# Exploring mutations in a minibinder for RsmD

The target is 16S rRNA (guanine(966)-N(2))-methyltransferase RsmD from Bacillota.

Target sequence: MRVITGTARGRRLTTREGSETRPTPERVKEAIFSIIQFQVEGRRVLDAFAGSGQLGIEALSRGAAYADFLDSSKESVNVIQKNLEATGLAQRAAVHQTDALLFLQRKAIPYDLCFLDPPYRTGLLQQALPLCAAVMNPGGVIFCEHPDDETMPDCAGDFVKNRTYRYGKIMVTTFVHKDVSK

Starting minibinder sequence: QEPDLNADQENFDRLVRALKLAGRRANERALADLEKMKDMSPEERAREIRRLMRKHRGNGDFNFFVYFLLGQ

Co-folded model of the target and the binder:
């Protein structure tokens, strides 16, 4: 696994060992970064079910100002921290071993980009999405990765479904503020 | 390889709205540049917007929303 572009382009990332959760296929991660293939300088990022941190690290490499990484697993937190050190991006990041739903209920400076990639078919995505919308900058974007048999709501707070992209049985659905939506 | 940009009126208006909603001071300069092209054809807009991406390289909102909203 490598950082695709930006200041850490080509750096190798350690992946999480074991299979307590289904790993996101490499092609889906490449597709998400095709959607955000440009510099994202100045944006604040949340990687709410971070795993190895690939999404948040790619965003930092592309110029994001800051990224929070959440995972409840100590193994994942250790992997994310190792990857942040290996890419030289740790100074613009914080890694939290936490329940994402608890974290999202705290007051914080709003996020501009949020990646929601929880374990499939657990109900976590449906619980996290409205909490995430509540901590988003109105000009922000939420990316949800979900299987094709999980229905995404039409809205979450002031955010509404924008586009759904299909990559086999895996879907990526974006949410934007109702005043930006088509 | 950079995607083609669809700068039709609907996508252009969404870009302007997104930059306003994000509310950063740097977006004011980008918004002023976009105003100068409001009457251009979609093809002329796309060309000018690509040029402006270099001018606004340090503005993460601009480049992100251009590709997110106008990218094909």
């Amino acid at each position: 696994m490598r950082v695709i572009t930006g200041t850490a382009r080509g750096r190798r990332l350690t992946t999480r060992e074991g299979s307590e959760t289904r790993p996101t296929p490499e092609r889906v991660k490449e597709a998400i970064f095709s959607i955000i293939q440009f510099q994202v300088e100045g944006r604040r990022v949340l990687d709410a079910f971070a795993g190895s941190g690939q999404l948040g690290i790619e965003a930092l490499s592309r110029g994001a100002a800051y990224a929070d990484f959440l995972d409840s697993s100590k193994e994942s937190v250790n992997v994310i921290q190792k990857n942040l050190e290996a890419t030289g991006l740790a100074q613009r990041a914080a890694v939290h071993q936490t329940d994402a739903l608890l974290f999202l209920q705290r007051k914080a400076i709003p996020y501009d980009l949020c990646f929601l990639d929880p374990p499939y078919r657990t109900g976590l995505l449906q619980q996290a999405l409205p909490l995430c919308a509540a901590v988003m900058n109105p000009g922000g974007v939420i990316f949800c990765e979900h299987p094709d048999d999980e229905t995404m709501p039409d809205c979450a707070g002031d955010f509404v479904k924008n586009r759904t992209y299909r990559y086999g049985k895996i879907m990526v659905t974006t949410f934007v503020h109702k005043d930006v939506s088509k | 390889q950079e995607p083609d940009l669809n700068a039709d009126q609907e996508n252009f208006d969404r870009l302007v709205r997104a930059l306003k909603l994000a509310g950063r001071r740097a977006n004011e300069r980008a918004l002023a540049d976009l105003e100068k092209m409001k009457d251009m054809s979609p093809e002329e807009r796309a060309r000018e917007i690509r040029r402006l991406m270099r001018k606004h390289r340090g503005n993460g909102d601009f480049n992100f929303f251009v590709y997110f909203l106008l990218g094909q």

Every structure and effect described here is a computed prediction, with no binding measurements behind it.

## Proline in place of Glu10

Glu10, in the binder's first helix, rests against the target's Lys182. With proline here, predicted binding is essentially unchanged. The proline finds no lasting partner, and the binder's Arg17 stops leaning on the target's Asp179, so both contacts seem dispensable. The starting design remains the template, the best design so far and the base for each new candidate.

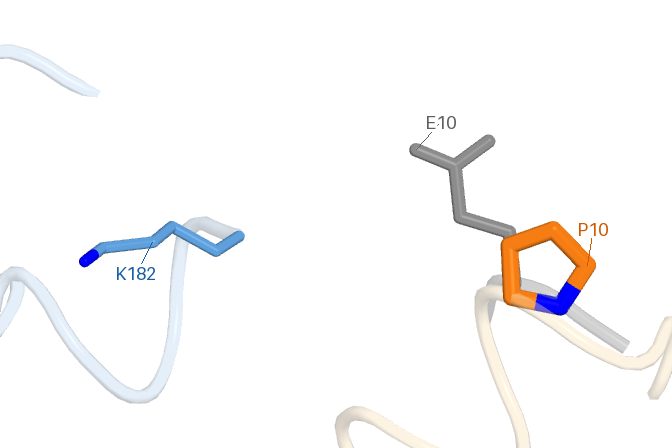
Proline in place of Glu10 near Lys182, with the old side chain gray, the new one orange and target residues blue. The close-ups each come from a single predicted structure, whose polar contacts are dashed; the discussion ignores those that don't recur across predictions.

## Glycine in place of Ala18

Further along that helix, Ala18 sets its methyl group against the target's Val180. Predicted affinity falls with glycine, and the candidate cannot be placed reliably on the target. Glycine removes a small hydrophobic contact and tends to loosen helices, and either effect could be responsible.

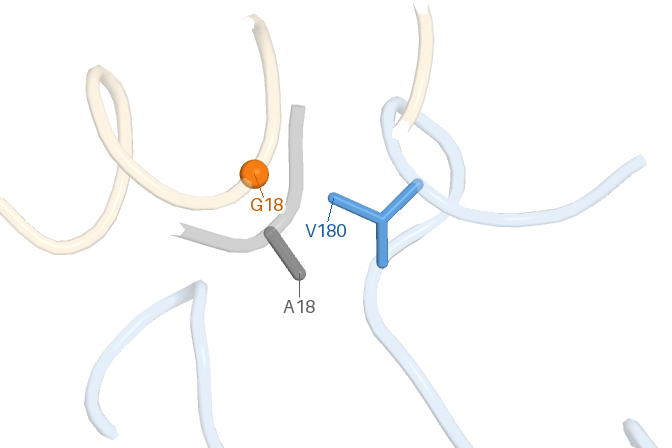
Glycine in place of Ala18, shown with the target's Val180.

## Leucine in place of Phe64

Phe64, in the binder's fourth helix, nestles among the target's Ile36, Arg43, Leu113 and Val141. Leucine is predicted to be very harmful, leaving the binding geometry uncertain. Although still hydrophobic, it probably lacks the reach and broad face needed to fill this site.

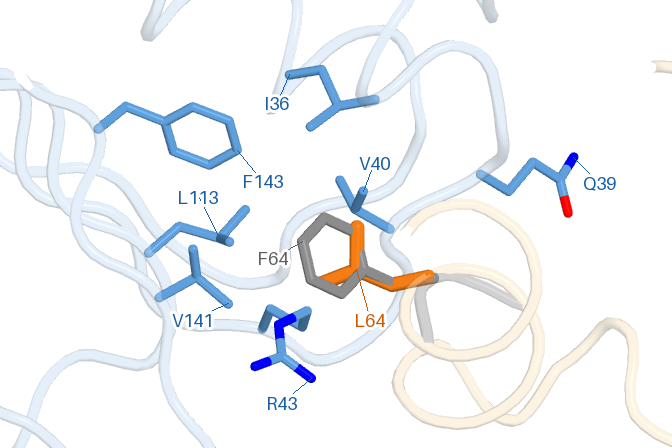
Leucine in place of Phe64, overlaid on the template's pose, with target residues including Ile36, Arg43, Leu113 and Val141.

## Tyrosine in place of Arg14

From the first helix, Arg14 hydrogen bonds to the target's Asn162 and the backbone of Val180, and lies against Lys182. Predicted binding is sharply reduced with tyrosine, and no dependable arrangement of the complex emerges. A stiff ring is likely a poor substitute for a flexible chain whose tip can donate hydrogen bonds in several directions.

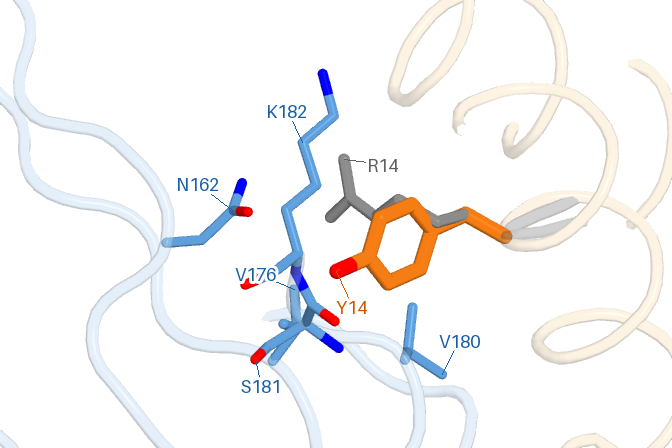
Tyrosine in place of Arg14, superimposed on the template's pose, near the target's Asn162, Val180 and Lys182.

## Isoleucine in place of Phe68

Phe68, on the fourth helix, touches the target's Ile35, Val141, Thr174 and Val176. With isoleucine, predicted affinity rises substantially, and this candidate becomes the template.

Ile68 sits against the target's Phe143, and its backbone hydrogen bonds to Asn162. The binder's Gly71 gains a backbone hydrogen bond to the target's Arg163. In the first helix, Arg14 trades its hydrogen bond to the target's Val180 backbone for one to Ser181 and leaves Lys182, while Arg17 takes up that Val180 backbone. The smaller side chain may let the binder settle where these polar groups can pair.

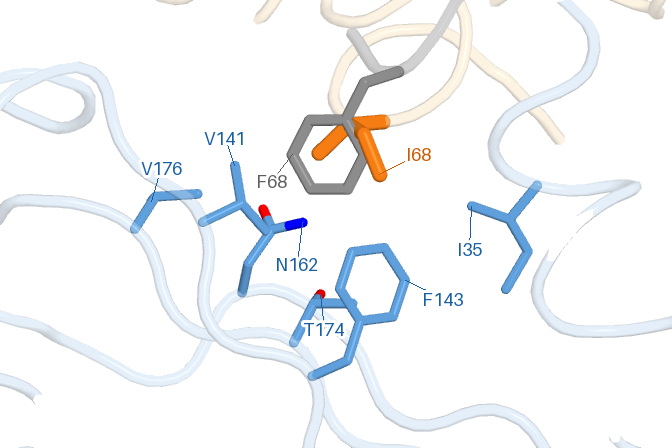
Isoleucine in place of Phe68, with target residues including Ile35, Val141, Phe143 and Asn162.

## Aspartate in place of Gly60

Gly60 lies in the loop before the binder's fourth helix, just grazing the target's Gln39, Glu41 and Arg43. Aspartate is predicted to be harmful, so Gly60 stays. The new side chain meets Gln39 and Glu41 and hydrogen bonds to the Glu41 backbone, but it also brings negative charges together. Repulsion may contribute, as may the loss of glycine's backbone freedom.

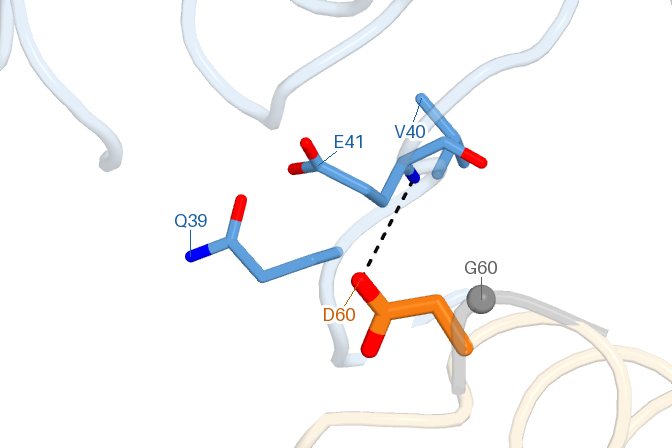
Aspartate in place of Gly60, beside the target's Gln39, Val40 and Glu41.

## Histidine in place of Arg14

In the current template, Arg14 hydrogen bonds to the target's Asn162 and Ser181 and rests on Val180. Predicted affinity falls steeply with histidine. The ring touches Val180 and Ser181 without making those hydrogen bonds, and a salt bridge gained between the binder's Arg24 and the target's Asp112 does not compensate. Together with the tyrosine result, this suggests a need for arginine's reach and charged, hydrogen-bonding tip.

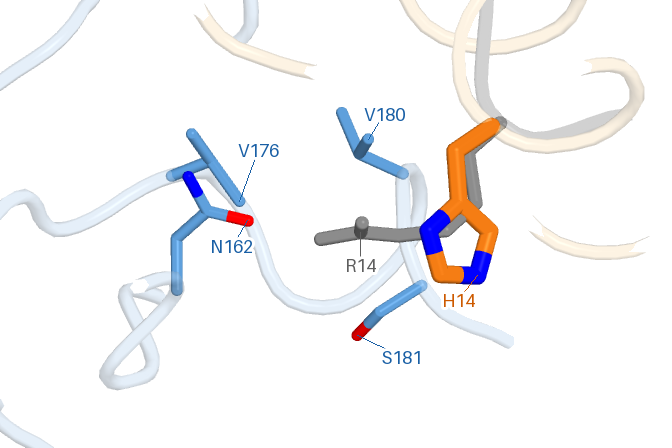
Histidine in place of Arg14, with the target's Asn162, Val176, Val180 and Ser181.

## Glycine in place of Ala22

Ala22, late in the binder's first helix, only brushes the target's Gly139. Glycine leaves predicted binding greatly reduced and the binder's placement in doubt. So faint a contact hardly explains the loss, which may instead reflect a less stable helix.

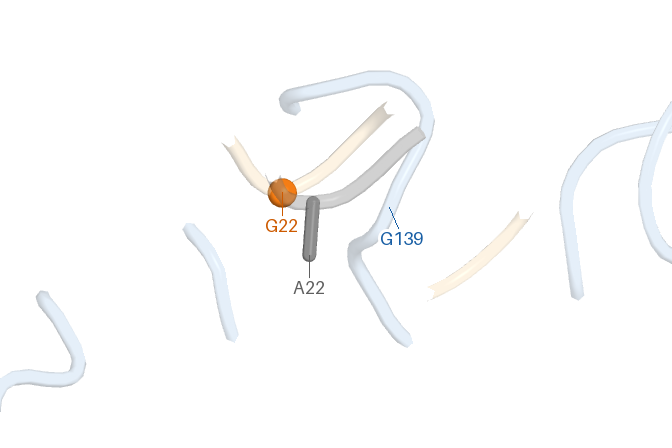
Glycine in place of Ala22, near the target's Gly139.

## Methionine in place of Ala22

The next candidate gives the same position, with its light touch on the target's Gly139, a longer side chain. Predicted binding is improved, and methionine joins the template. Met22 lies against the target's Arg43 and Gly139, and the binder's Arg24 forms a salt bridge with the target's Asp112. Methionine suits helices, as alanine does and glycine does not, and it probably also fills space that alanine leaves empty.

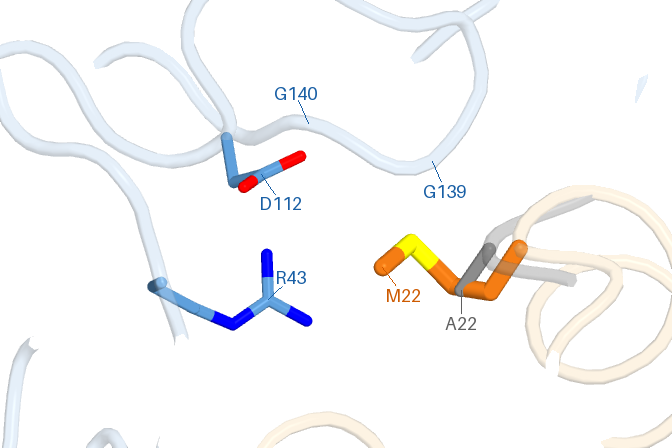
Methionine in place of Ala22, with the target's Arg43, Asp112, Gly139 and Gly140.

## Phenylalanine in place of Arg17

Arg17, in the first helix, runs alongside the target's Val180 and Lys182 and hydrogen bonds to both backbones. Here the mutation is predicted to be severely harmful, with no trustworthy model of the complex. Phenylalanine's side chain cannot donate hydrogen bonds, so the binder likely loses its hold on the tail of the target chain.

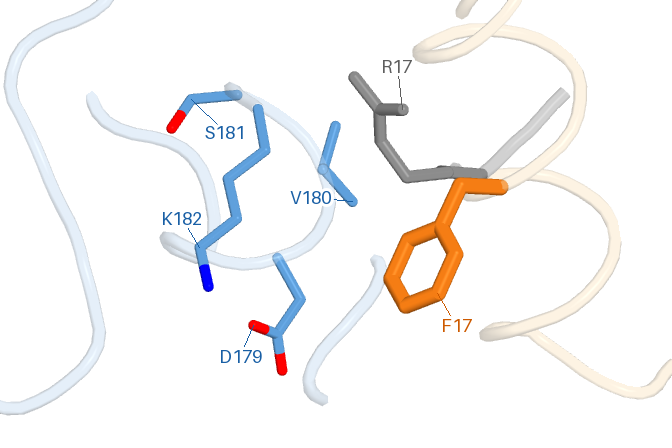
Phenylalanine in place of Arg17, beside target residues Asp179 through Lys182.

## Phenylalanine in place of Ile68

This candidate restores the original residue at position 68, now with Met22 present. The outgoing isoleucine contacts the target's Phe143 and, through its backbone, Asn162. Predicted affinity falls a long way, so Ile68 is kept.

The ring touches the target's Ile35, Val141, Phe143, Thr174 and Val176, but the backbone hydrogen bond to Asn162 disappears. The binder's Arg14 also loses its bond to the target's Ser181, and the binder's Arg17 and Leu21 no longer nestle against the target's Val180. Wider hydrophobic contact here apparently comes at the expense of the fit elsewhere.

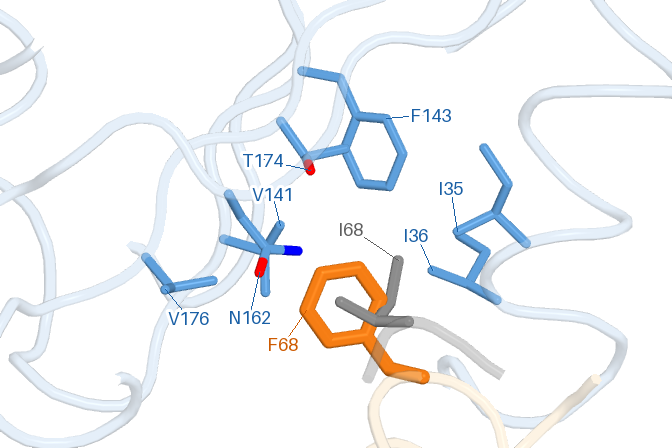
Phenylalanine in place of Ile68, with target residues including Ile35, Val141, Phe143 and Asn162.

## Leucine in place of Gln72

Gln72, the binder's C-terminal residue, makes only glancing contact with the target's Arg163. With leucine, predicted binding is drastically reduced and the docking becomes unreliable. The contacts do not explain an effect this large.

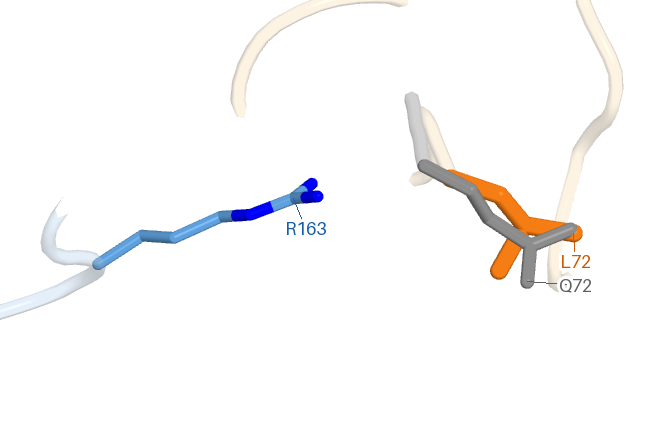
Leucine in place of Gln72, near the target's Arg163.

## Valine in place of Gly60

The loop glycine that skims the target's Gln39, Glu41 and Arg43 now receives an uncharged, branched side chain. Valine is predicted to be very harmful. It touches Glu41, while the binder's Arg17 and Leu21 lose their packing against the target's Val180 and the salt bridge from Arg24 to the target's Asp112 breaks. Since aspartate also sets the design back, charge cannot be the whole story: this loop probably needs glycine's small size or flexibility.

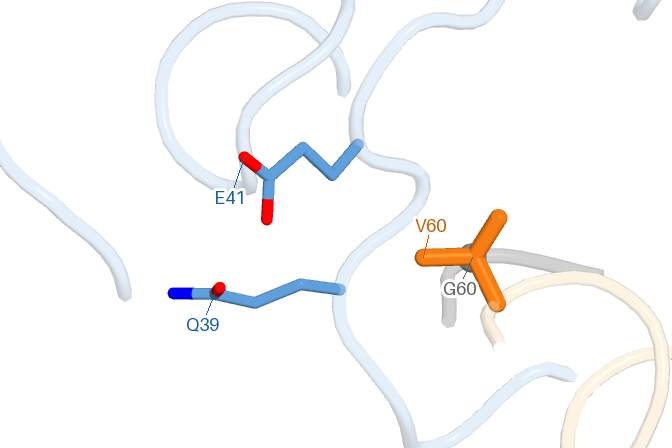
Valine in place of Gly60, with the target's Gln39 and Glu41.

## Serine in place of Tyr67

Tyr67, in the fourth helix, spreads across the target's Ile36, Gln37 and Phe38. Serine is predicted to be helpful and is carried into the template. It keeps only the contact with Phe38, so the gain does not come from new interactions at this position. One possibility is that the tyrosine ring crowds this edge of the site.

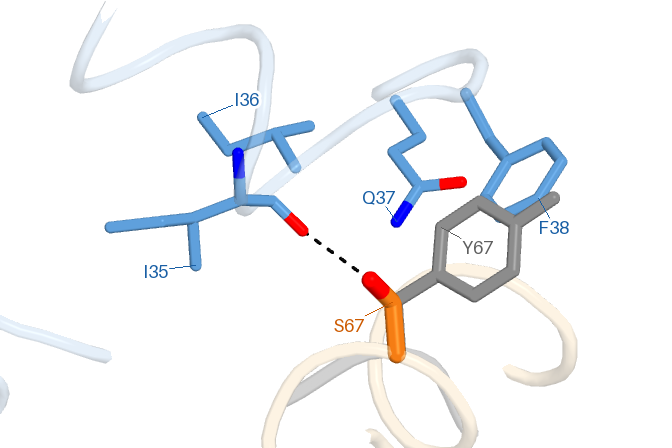
Serine in place of Tyr67, beside target residues Ile35 through Phe38.

## Phenylalanine in place of Leu21

Leu21, in the first helix, fits against the target's Pro138, Asp179 and Val180. Predicted affinity falls heavily with phenylalanine, and the candidate has no well-defined position on the target. The larger, flat ring may be too bulky for a space that accommodates leucine.

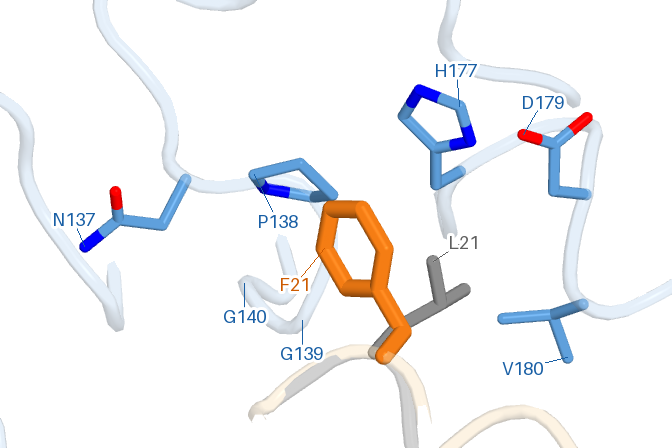
Phenylalanine in place of Leu21, laid onto the template's pose, with target residues including Pro138, Asp179 and Val180.

## Methionine in place of Phe65

Phe65, on the fourth helix, has only marginal contact with the target's Arg43, Gly139 and Val141. The mutation leaves predicted binding much reduced. Met65 and the binder's Ile68 both settle against Val141, but the binder's Met22 loses the target's Arg43, and Arg24 loses a hydrogen bond to the target's Gly42 backbone. The ring may work indirectly, bracing the binder so that those residues stay in position.

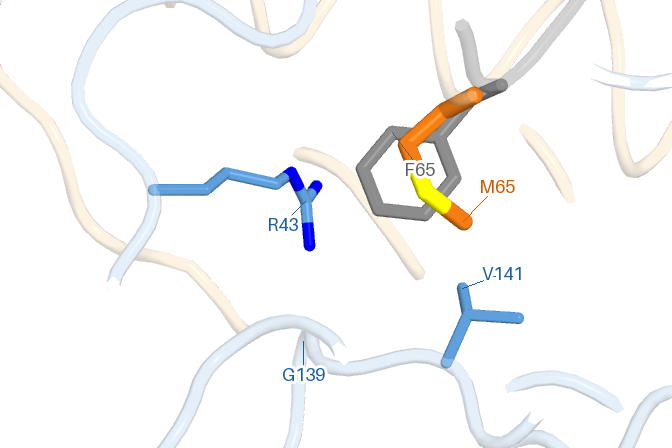
Methionine in place of Phe65, with the target's Arg43, Gly139 and Val141.

## The resulting design

The best design overall carries isoleucine in place of Phe68, methionine in place of Ala22 and serine in place of Tyr67. Its predicted binding is greatly improved over the start, and its interface is modelled with confidence.

Final sequence: QEPDLNADQENFDRLVRALKLMGRRANERALADLEKMKDMSPEERAREIRRLMRKHRGNGDFNFFVSILLGQ

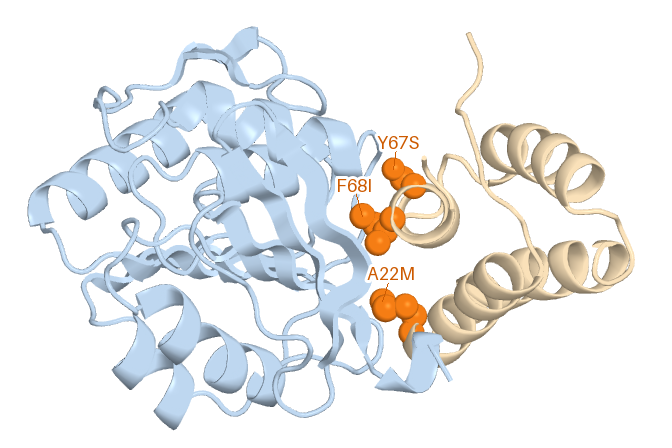
The whole final complex, with the target pale blue, the binder pale orange and side chains that differ from the start as orange spheres.

## What RsmD wants from a binder

On the binder's fourth helix, the predictions favor side chains matched to the available space. Phe64 fills the site formed by the target's Ile36, Val40, Arg43, Leu113 and Val141, and Phe65 appears to provide support. Position 68 does better with isoleucine against the target's Phe143, alongside a backbone hydrogen bond to Asn162. Position 67, next to the target's Phe38, prefers small serine to tyrosine.

On the first helix, they favor arginines at 14 and 17, hydrogen bonding to the target's Asn162 and its Val180 to Lys182 tail. Nonpolar binder residues complete that face: Ala18 and Leu21 against the target's Val180, and Met22 reaching its Arg43 and Gly139. The binder's Arg24 and Asp61 form salt bridges with the target's Asp112 and Arg43, respectively, though neither is tested by mutation.

The predictions argue against rings at binder positions 14, 17, 21 and 68, glycine at 18 or 22, leucine at 64 or 72, methionine at 65, and giving up the loop glycine at 60. Throughout, they reward how well the whole interface fits together over how much any single side chain touches.